# Fitting an antibody Fv to 2-aminomuconate deaminase

The binder in this post covers a mixed surface on 2-aminomuconate deaminase from leotiomyceta: a proline-containing loop near the N-terminus, and helices that carry both hydrophobic and acidic side chains. Every structure and outcome here comes from computation, and none is measured.

Target: MSLNGTAYVAQPDAPEPLFHYPQARLAPETPHRVLYVSGIACNRPDGTWPGVSENKNGILSLDIREQTAAALDNIDTIIKSATGGKASVKNLIEATVYIVDMGRDYVGMNEAWNEVFPTRAVAPARATIGVKQLPDPRMIVEIKGSAVVQL

Starting Fv: VH: QVQLVQSGAEVKKPGASVKVSCKASGYTSRYMIISWVRQAPGQGIEWMGWILRVFDYANYAQKVQGRVTMTTDRSTSTAYMDLRSLRSDDTAVYYCARGIYGDGPSDSSSLYMAVWGQGTTVTVSS VL: DVVMTQSPLSLPVTLGQPASISCRSSQSLKSRYGTQYVNWFQQRPGQSPRRLIYKLSNRSSGVPDRFSGSGSGTDFTLKISRVEAEDVGFYYCMQTRYDPFTFGGGTKVEIK

Predicted structure:
């Protein structure tokens, strides 16, 4: 049984899909609270920007895999801090992924996502949406979601 | 098993273009990635880029950017690599390769270069 | 670009004996979640490349279990536990963690 409730998968006998998310998730039957997480990008409170680097000419390089991994790691930290360690990113029950360039970055985002959520059975229910821009030009991905915290 | 069948050998002069085709039999995933590489005579393998079918998005190696266009034709399940402004150092065998996308007893999906075409020799000589 | 350095460049082998090919990357190929983005390919004489190993140690379908991959971060090894005559050819490592994807220079395996 997953920490984030029960996955609904329309074709449960089908092989694991390339990109991990179920069609839906039911919340746990046990008593729980819902933690609503703001949109989170790769940047950290210490001022570091994983997935953002500068070449020798001062030109920025933006790495979707590192930014997605860092955003999910930041969400993990937020959930742990807000719940006294009772919950983590594994408790995400739904998420929306905002991407600036869908064609360029869809595959890399999902590769990083799949490392955190190794099967569709444990992944949050998810939408992925292309956007014109995020609130900093260094950001190429932002993730918003909700976690379930069992009592 | 799914096969990748490439177009035949080409002989070209410097400054010309070449378009190599790569037909994928038995394939259906919209998330298919076709990678293109080349191998100069007696040399190792150089990655040229990949194309993601669902968005027609191509990710090109910087060395060939500006001279290469990768496309797909969904109606024929064929990918194309068009290399322009040919030079003698473009002489190579060109390969396409694709991932595996959840078919049959092959258990894990993998994105890159699991199944290879037979290669297309392109000779550029003045 | 990530540089992939293979050694040896040429590997004479004896049938039935083990063989090892090394590959070193200029950057870590290990993600923060432990996935290692190194792959191995075989190219028999006159043939197209064939994937043997992906993501460090996963054998592709149809690859004999005498082939195995191992390593850590920047140092990777392809092993052939018992060399057979059909194993002659070139072997390449490749990384898929960073753009552009890069191959090692190749290792020629030939029978003594």
């Amino acid at each position: 049984m997953s920490l984030n409730g029960t996955a609904y998968v329309a074709q449960p006998d089908a092989p694991e899909p390339l990109f991990h998310y179920p069609q839906a998730r039911l919340a746990p039957e046990t008593p729980h609270r819902v933690l609503y997480v703001s949109g989170i990008a790769c940047n950290r409170p210490d001022g570091t920007w994983p997935g953002v680097s500068e070449n020798k000419n001062g030109i920025l390089s933006l790495d979707i895999r590192e930014q997605t991994a860092a955003a999910l790691d930041n969400i993990d930290t937020i959930i742990k801090s807000a719940t006294g360690g009772k919950a983590s990113v594994k408790n995400l029950i739904e998420a929306t992924v905002y991407i600036v360039d869908m064609g360029r970055d869809y595959v890399g985002m999902n590769e990083a996502w799949n490392e955190v959520f190794p099967t569709r059975a444990v992944a949050p229910a998810r939408a992925t949406i292309g956007v014109k821009q995020l609130p900093d030009p260094r950001m190429i991905v932002e993730i918003k979601g909700s976690a379930v915290v069992q009592l | 098993q799914v096969q990748l069948v490439q177009s035949g050998a080409e002989v070209k002069k410097p400054g010309a273009s070449v378009k190599v085709s790569c037909k994928a039999s038995g394939y259906t995933s919209r998330y298919m990635i076709i990678s293109w590489v080349r191998q100069a005579p007696g040399q190792g393998i150089e990655w040229m880029g990949w194309i993601l079918r669902v968005f027609d998005y191509a990710n090109y190696a910087q060395k060939v950017q500006g001279r290469v266009t990768m496309t797909t034709d969904r109606s024929t399940s064929t990918a194309y690599m068009d290399l322009r402004s040919l030079r003698s150092d473009d002489t190579a065998v060109y390969y396409c390769a694709r991932g595996i996308y959840g078919d049959g007893p092959s258990d894990s999906s993998s994105l890159y270069m699991a199944v290879w075409g037979q290669g297309t020799t392109v000779t550029v000589s003045s | 670009d990530v540089v992939m350095t293979q050694s040896p460049l040429s590997l004479p082998v004896t049938l039935g004996q083990p063989a090892s090919i090394s590959c070193r990357s200029s950057q870590s190929l290990k993600s923060r979640y432990g996935t290692q983005y190194v792959n191995w390919f075989q190219q028999r004489p006159g043939q197209s490349p064939r994937r043997l190993i992906y993501k460090l140690s996963n054998r592709s379908s149809g690859v004999p279990d005498r082939f195995s991959g191992s390593g850590s971060g920047t140092d990777f090894t392809l092993k052939i536990s018992r060399v057979e005559a059909e194993d002659v050819g070139f072997y390449y490592c490749m990384q898929t963690r960073y753009d552009p994807f890069t191959f090692g220079g190749g290792t020629k395996v030939e029978i003594k």

Residues are numbered sequentially along each chain, without an antibody numbering scheme. Binder residues are marked VH or VL. Each round mutates the template, meaning the best design so far, and is compared with it.

## The VH loops

Round 1. What happens to predicted affinity when VH Y31R/Y57R and VL Y37V are introduced?

Result: It falls sharply. In the template, VH Y31 rests against target F19 and Y106, VH Y57 lies over target G103 and R104, and VL Y37 hydrogen-bonds to target E115. The mutant cannot be placed reliably. An arginine beside target R104 may be repelled, but any of the lost tyrosines could matter.

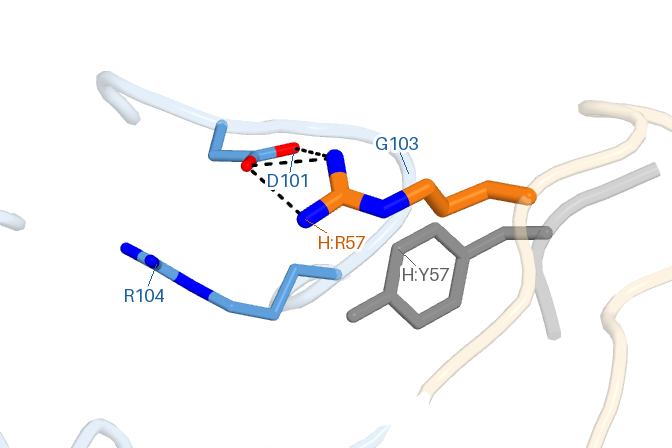
VH Y57R near target D101, G103 and R104, with the old side chain gray, the new one orange and target residues blue. In every panel, a dashed line is a polar contact in that particular model; the text counts only contacts that most of the models share.

Round 2. How is predicted binding affected by VH G102A?

Result: It isn't, really. The glycine only grazes target P15, and alanine's added methyl finds no lasting partner. The template stays.

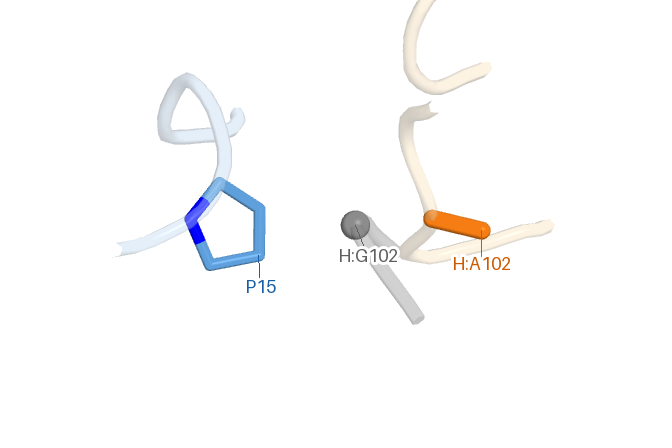
VH G102A beside target P15.

Round 3. Does VH G102S improve predicted binding?

Result: No, it's roughly neutral. Serine brushes target P17 instead of P15. Nearby, VH Y112 gains packing and a hydrogen bond with target E111, without a clear benefit. Position 102 seems indifferent among these small residues, and glycine stays.

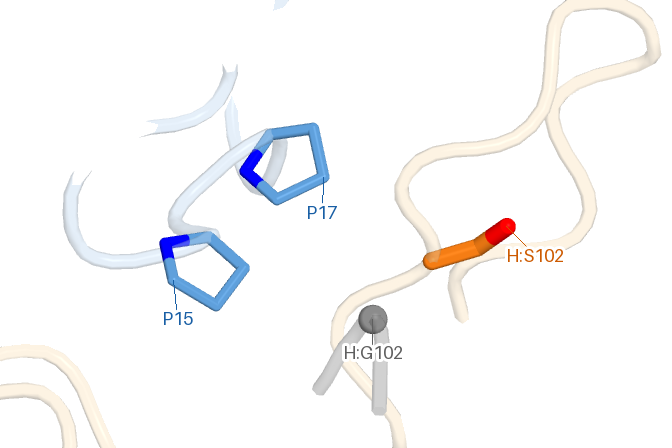
VH G102S with target P15 and P17.

## CDR-L1 and the acidic helices

Round 4. In the model, does VH Y57F with VL Y33D/T35D tighten or loosen the complex?

Result: It loosens the complex greatly. VL Y33 normally leans on target E115 and V116, while VL T35 hydrogen-bonds to E115. No trustworthy arrangement emerges for the mutant. Placing aspartates beside a glutamate is the likely problem, although removing the hydroxyl of VH Y57, over target G103 and R104, is not tested alone.

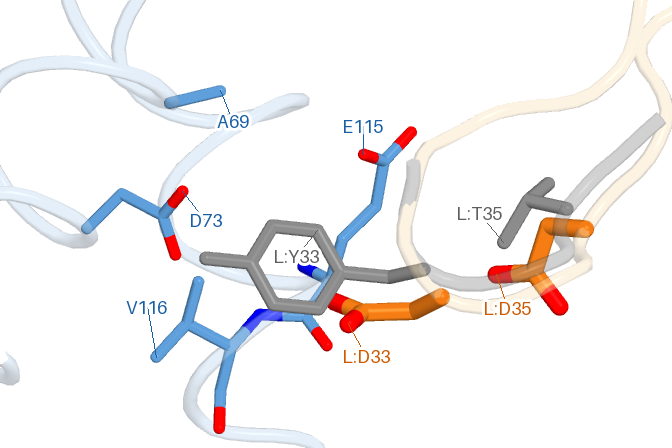
VL Y33D/T35D with target A69, D73, E115 and V116.

Round 5. Could VL Y33F/Y37A give the binder a tighter predicted hold?

Result: No, the hold stays similar. Phenylalanine keeps the ring against target E115 and V116 and also reaches A69. Alanine gives up Y37's packing and hydrogen bond with E115, and VL T35 loses its bond there too. Either these hydroxyl interactions are dispensable or the new packing offsets them. The template is unchanged.

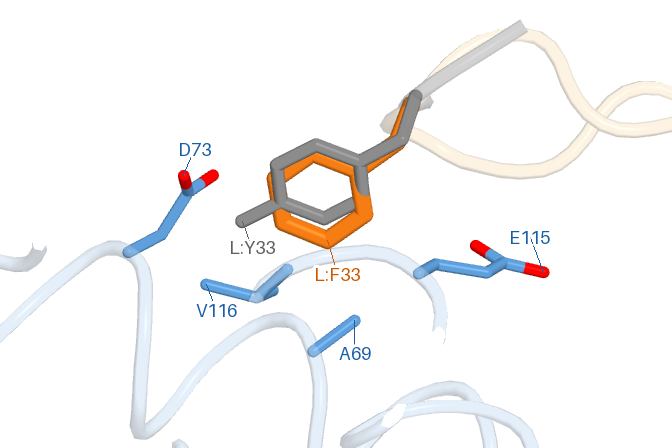
VL Y33F with target A69, D73, E115 and V116.

Round 6. Does VH L52V with VL R32I sacrifice predicted binding strength?

Result: No, strength is preserved. Valine touches target V107 as leucine does. Isoleucine lies against target A69 and D73, losing arginine's salt bridge to D73 but also its like-charge encounter with target R44, so the effects may cancel. VH Y101, VH Y112 and VL Y33 pick up contacts as well, but neither mutation is kept.

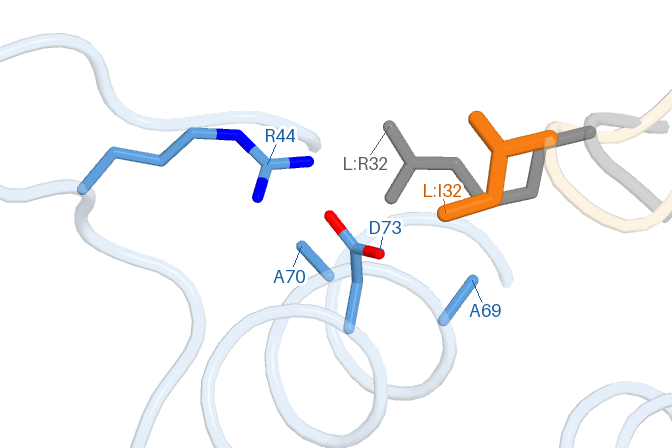
VL R32I with target R44, A69, A70 and D73.

## The hydrophobic patch around target F19 and V107

Round 7. What happens to predicted affinity with VH I33L?

Result: It rises. Both isomers sit against target V107, and VH Y112 now settles against target E111. Moving the branch point away from the backbone may improve the fit, though the contacts alone do not explain the gain. VH L33 joins the template.

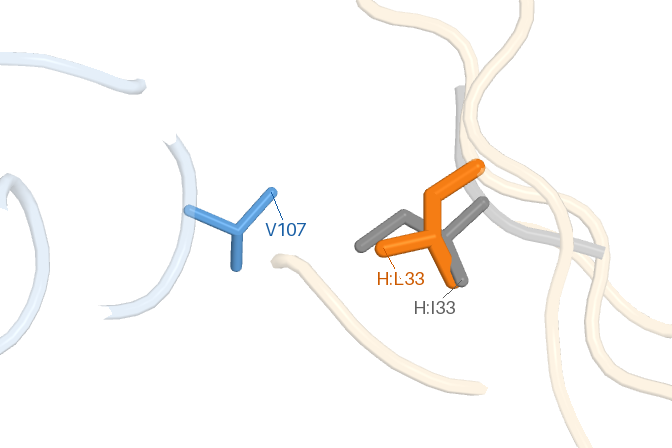
VH I33L against target V107.

Round 8. How is predicted binding affected by VH W50L?

Result: Negatively. Tryptophan makes only glancing contact with target R104, and leucine makes none that persists. VL Y33 gains a contact with target A69. So little is visibly lost that the cause is uncertain, but the large ring may support the surrounding loops.

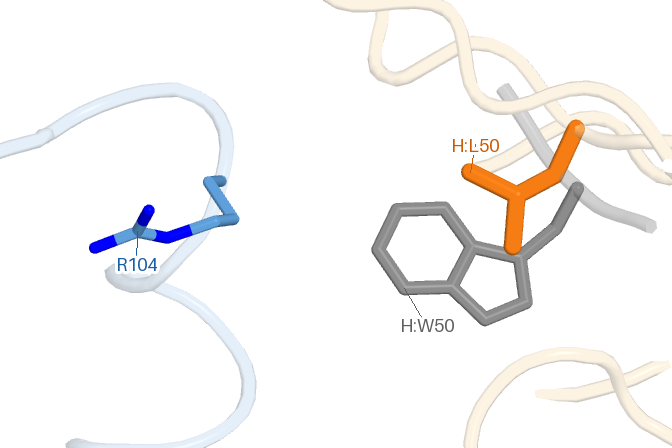
VH W50L near target R104.

Round 9. Does VH Y31L/S109L improve predicted binding?

Result: No, it makes binding worse. VH L31 meets the same target residues as the tyrosine, F19 and Y106. VH L109 reaches target E16, P17 and L18, where serine has no stable contact in this template. Extra contact is evidently no guarantee of a better fit, and the cost could lie at either position.

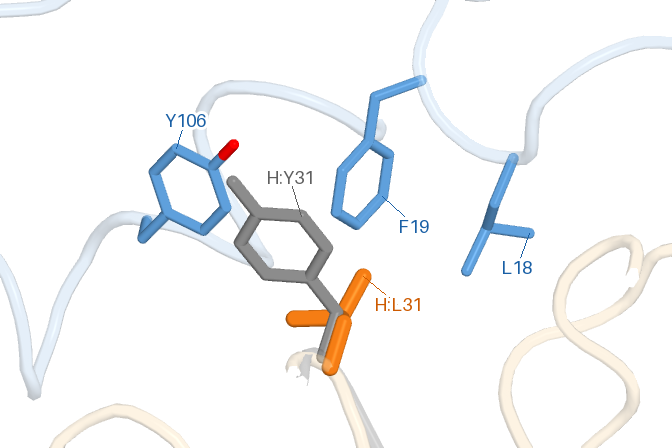
VH Y31L with target L18, F19 and Y106.

## CDR-H3 and its neighbors

Round 10. In the model, does VH S108A/Y112T tighten or loosen the complex?

Result: It loosens it substantially. Alanine meets target L18, a contact the serine lacks. Threonine, however, loses the tyrosine's packing and hydrogen bond with target E111, and VH S109 bonds to that glutamate instead. Shortening position 112 is the likelier cause, though the pair is not separated.

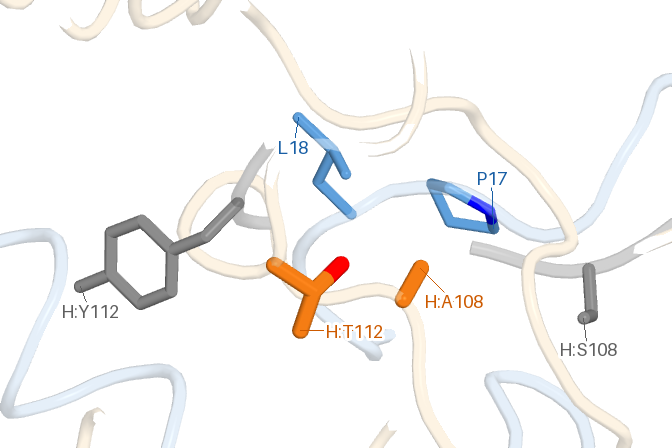
VH S108A/Y112T with target P17 and L18, the old binder laid onto the new pose.

Round 11. Could VH Y57Q/L111R give a tighter predicted hold?

Result: No, a far looser one. VH L111 normally nestles among target L18, V107 and E111, and VH Y57 covers target G103 and R104. The model finds no convincing placement for the mutant. Arginine might pair with E111, but it would also bring charge into a largely greasy spot close to target R65. Losing the ring at 57 may add to the cost.

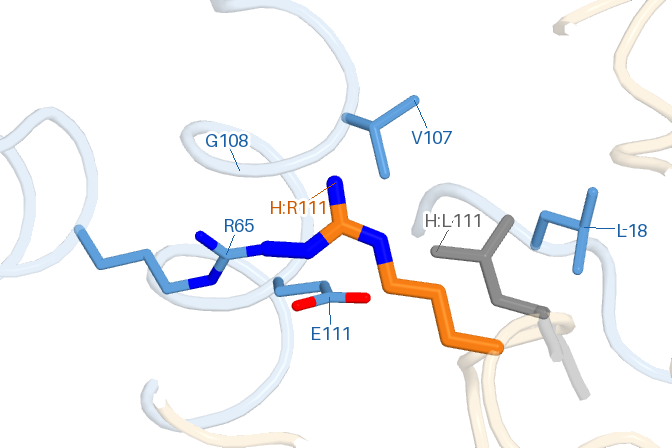
VH L111R with target L18, R65, V107, G108 and E111.

Round 12. Does VH G104P with VL S31L sacrifice predicted binding strength?

Result: No, strength improves. VL L31 trades serine's hydrogen bond to target E115 for packing against R65 and E115. The backbone of VL Y33, G34 and T35 now hydrogen-bonds to E115, while VL Y37 loses its bond. Packing also fades between VH L52 and target V107, and between VH Y112 and target E111.

Proline drops the glycine's faint contact with target P15 but may stiffen CDR-H3. That, or the backbone cradle around E115, could explain the gain. Both mutations enter the template.

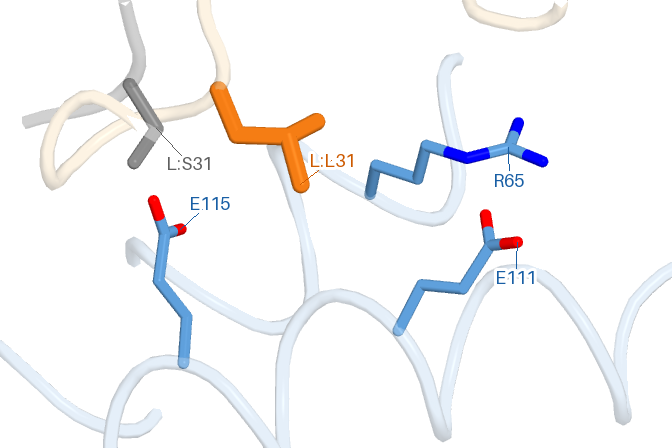
VL S31L with target R65, E111 and E115.

Round 13. What happens to predicted affinity with VH Y31F/L52T/S109D?

Result: It falls. Phenylalanine retains the contacts with target F19 and Y106, and position 52 stays marginal near target V107. In this template VH S109 hydrogen-bonds to the backbone of target E16 and rests on L18, whereas aspartate loses the bond and only skims L18. VL T35 also stops packing against target E115. With round 9, this suggests that serine suits position 109, though neither round isolates it.

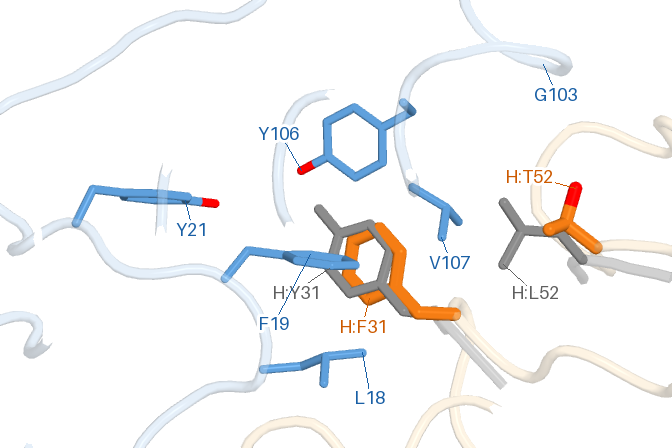
VH Y31F/L52T with target L18, F19, Y21, G103, Y106 and V107.

Round 14. How is predicted binding affected by VH Y112R?

Result: Negatively. The tyrosine here lightly contacts target R65, V107 and E111. Arginine forms a salt bridge with E111 but brings its charge close to R65. VH L52 and L111 gain packing, while VH S109 loses its bond to target E16. A long, neutral aromatic seems to suit this spot between opposite charges better.

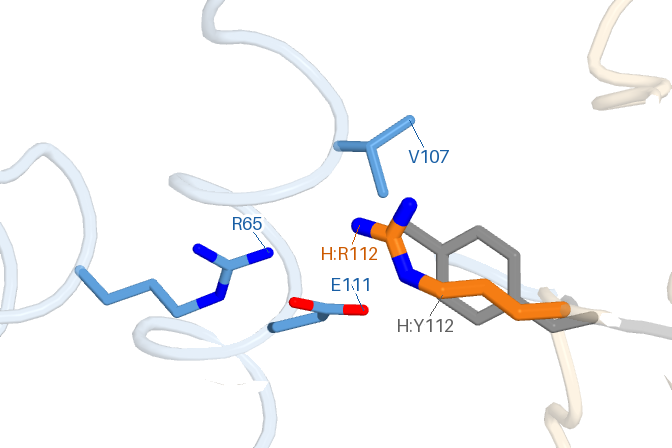
VH Y112R with target R65, V107 and E111.

## CDR-H1 and CDR-L1 across the interface

Round 15. Does VH Y31D with VL L31G/R32S improve predicted binding?

Result: No, it makes binding worse. Aspartate leaves target F19 and Y106 and scarcely reaches L18. Glycine gives up the leucine's packing on target R65 and E115. Serine hydrogen-bonds to target E66 and avoids R44, but loses arginine's contact with A69 and salt bridge to D73. Other VH contacts shift in both directions. All three side chains shrink, so lost packing is a plausible explanation.

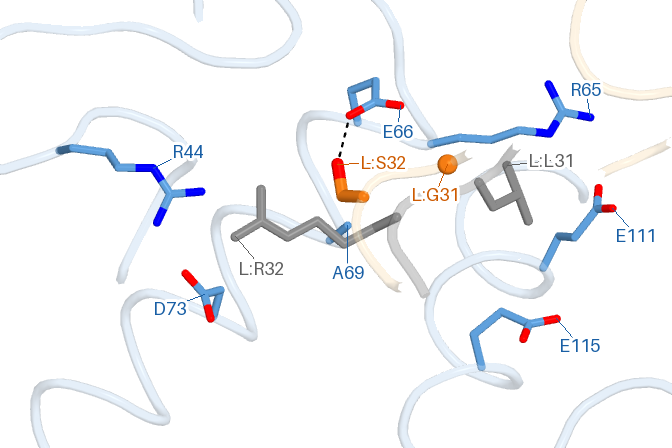
VL L31G/R32S with target R44, R65, E66, A69, D73, E111 and E115.

Round 16. In the model, does VH Y31E/Y101N with VL Y37M tighten or loosen the complex?

Result: It tightens the complex. VH E31 lies along target L18 and F19, reaching better than the shorter aspartate. VH N101 exchanges the tyrosine's contact with L18 for packing on target P15 and a hydrogen bond to the E16 backbone. VL M37 only brushes target E111, where tyrosine packs.

VH Y27 gains target P15, and VH L33 and W50 gain V107, while VH F55 and Y57 shed some contacts. Those same gains appear in round 15, so they cannot be the whole story. The asparagine's bond is an appealing explanation, but no mutation is isolated. All three join the template.

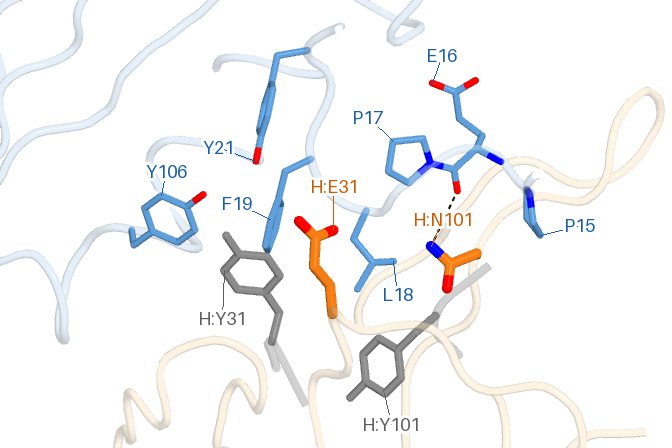
VH Y31E/Y101N with target P15, E16, P17, L18, F19, Y21 and Y106.

Round 17. Could VH Y112M with VL Y33D/F101I give a tighter predicted hold?

Result: No, a much looser one. In the template, VH Y112 packs and hydrogen-bonds with target E111. VL Y33 bonds to target D73 and covers E115 and V116, while VL F101 just reaches target R65. The mutant has no dependable docked structure. As in round 4, an aspartate among acids is suspect, and so is losing the ring at VH 112.

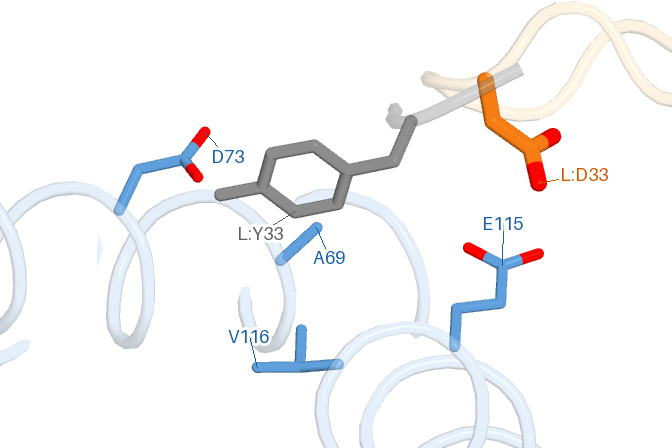
VL Y33D with target A69, D73, E115 and V116.

## What this surface wants

The best design comes from round 16 and carries VH Y31E/I33L/Y101N/G104P and VL S31L/Y37M. Its interface is confidently modelled, and it is predicted to bind far better than the starting Fv.

Final Fv: VH: QVQLVQSGAEVKKPGASVKVSCKASGYTSREMLISWVRQAPGQGIEWMGWILRVFDYANYAQKVQGRVTMTTDRSTSTAYMDLRSLRSDDTAVYYCARGINGDPPSDSSSLYMAVWGQGTTVTVSS VL: DVVMTQSPLSLPVTLGQPASISCRSSQSLKLRYGTQMVNWFQQRPGQSPRRLIYKLSNRSSGVPDRFSGSGSGTDFTLKISRVEAEDVGFYYCMQTRYDPFTFGGGTKVEIK

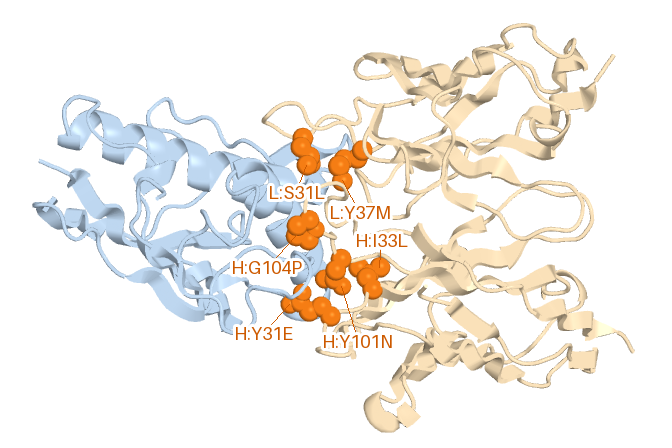
The whole final complex, with the target pale blue, the binder pale orange and side chains that differ from the start as orange spheres.

Along the target's P15–F19 loop, the predictions favor backbone hydrogen bonds from small polar residues, VH N101 and S109, with VH Y27, E31, P104 and L111 packing alongside. Around target Y106 and V107 they favor hydrophobic and aromatic side chains: VH L33, W50, L52, F55 and Y57. Target E111 is best matched by tyrosine at VH 112.

On the acidic helices, the favored arrangement is a CDR-L1 backbone wrapped around target E115, with leucine at VL 31, an aromatic at VL 33 and threonine at VL 35. VL R32 and R97 supply salt bridges, although R32 appears replaceable by isoleucine.

The predictions argue against arginine at VH 112 and a smaller residue at VH 50. Less directly, since these occur only in combinations, they also disfavor acids at VL 33 and 35, charge at VH 111, and replacing VH Y57 or S109.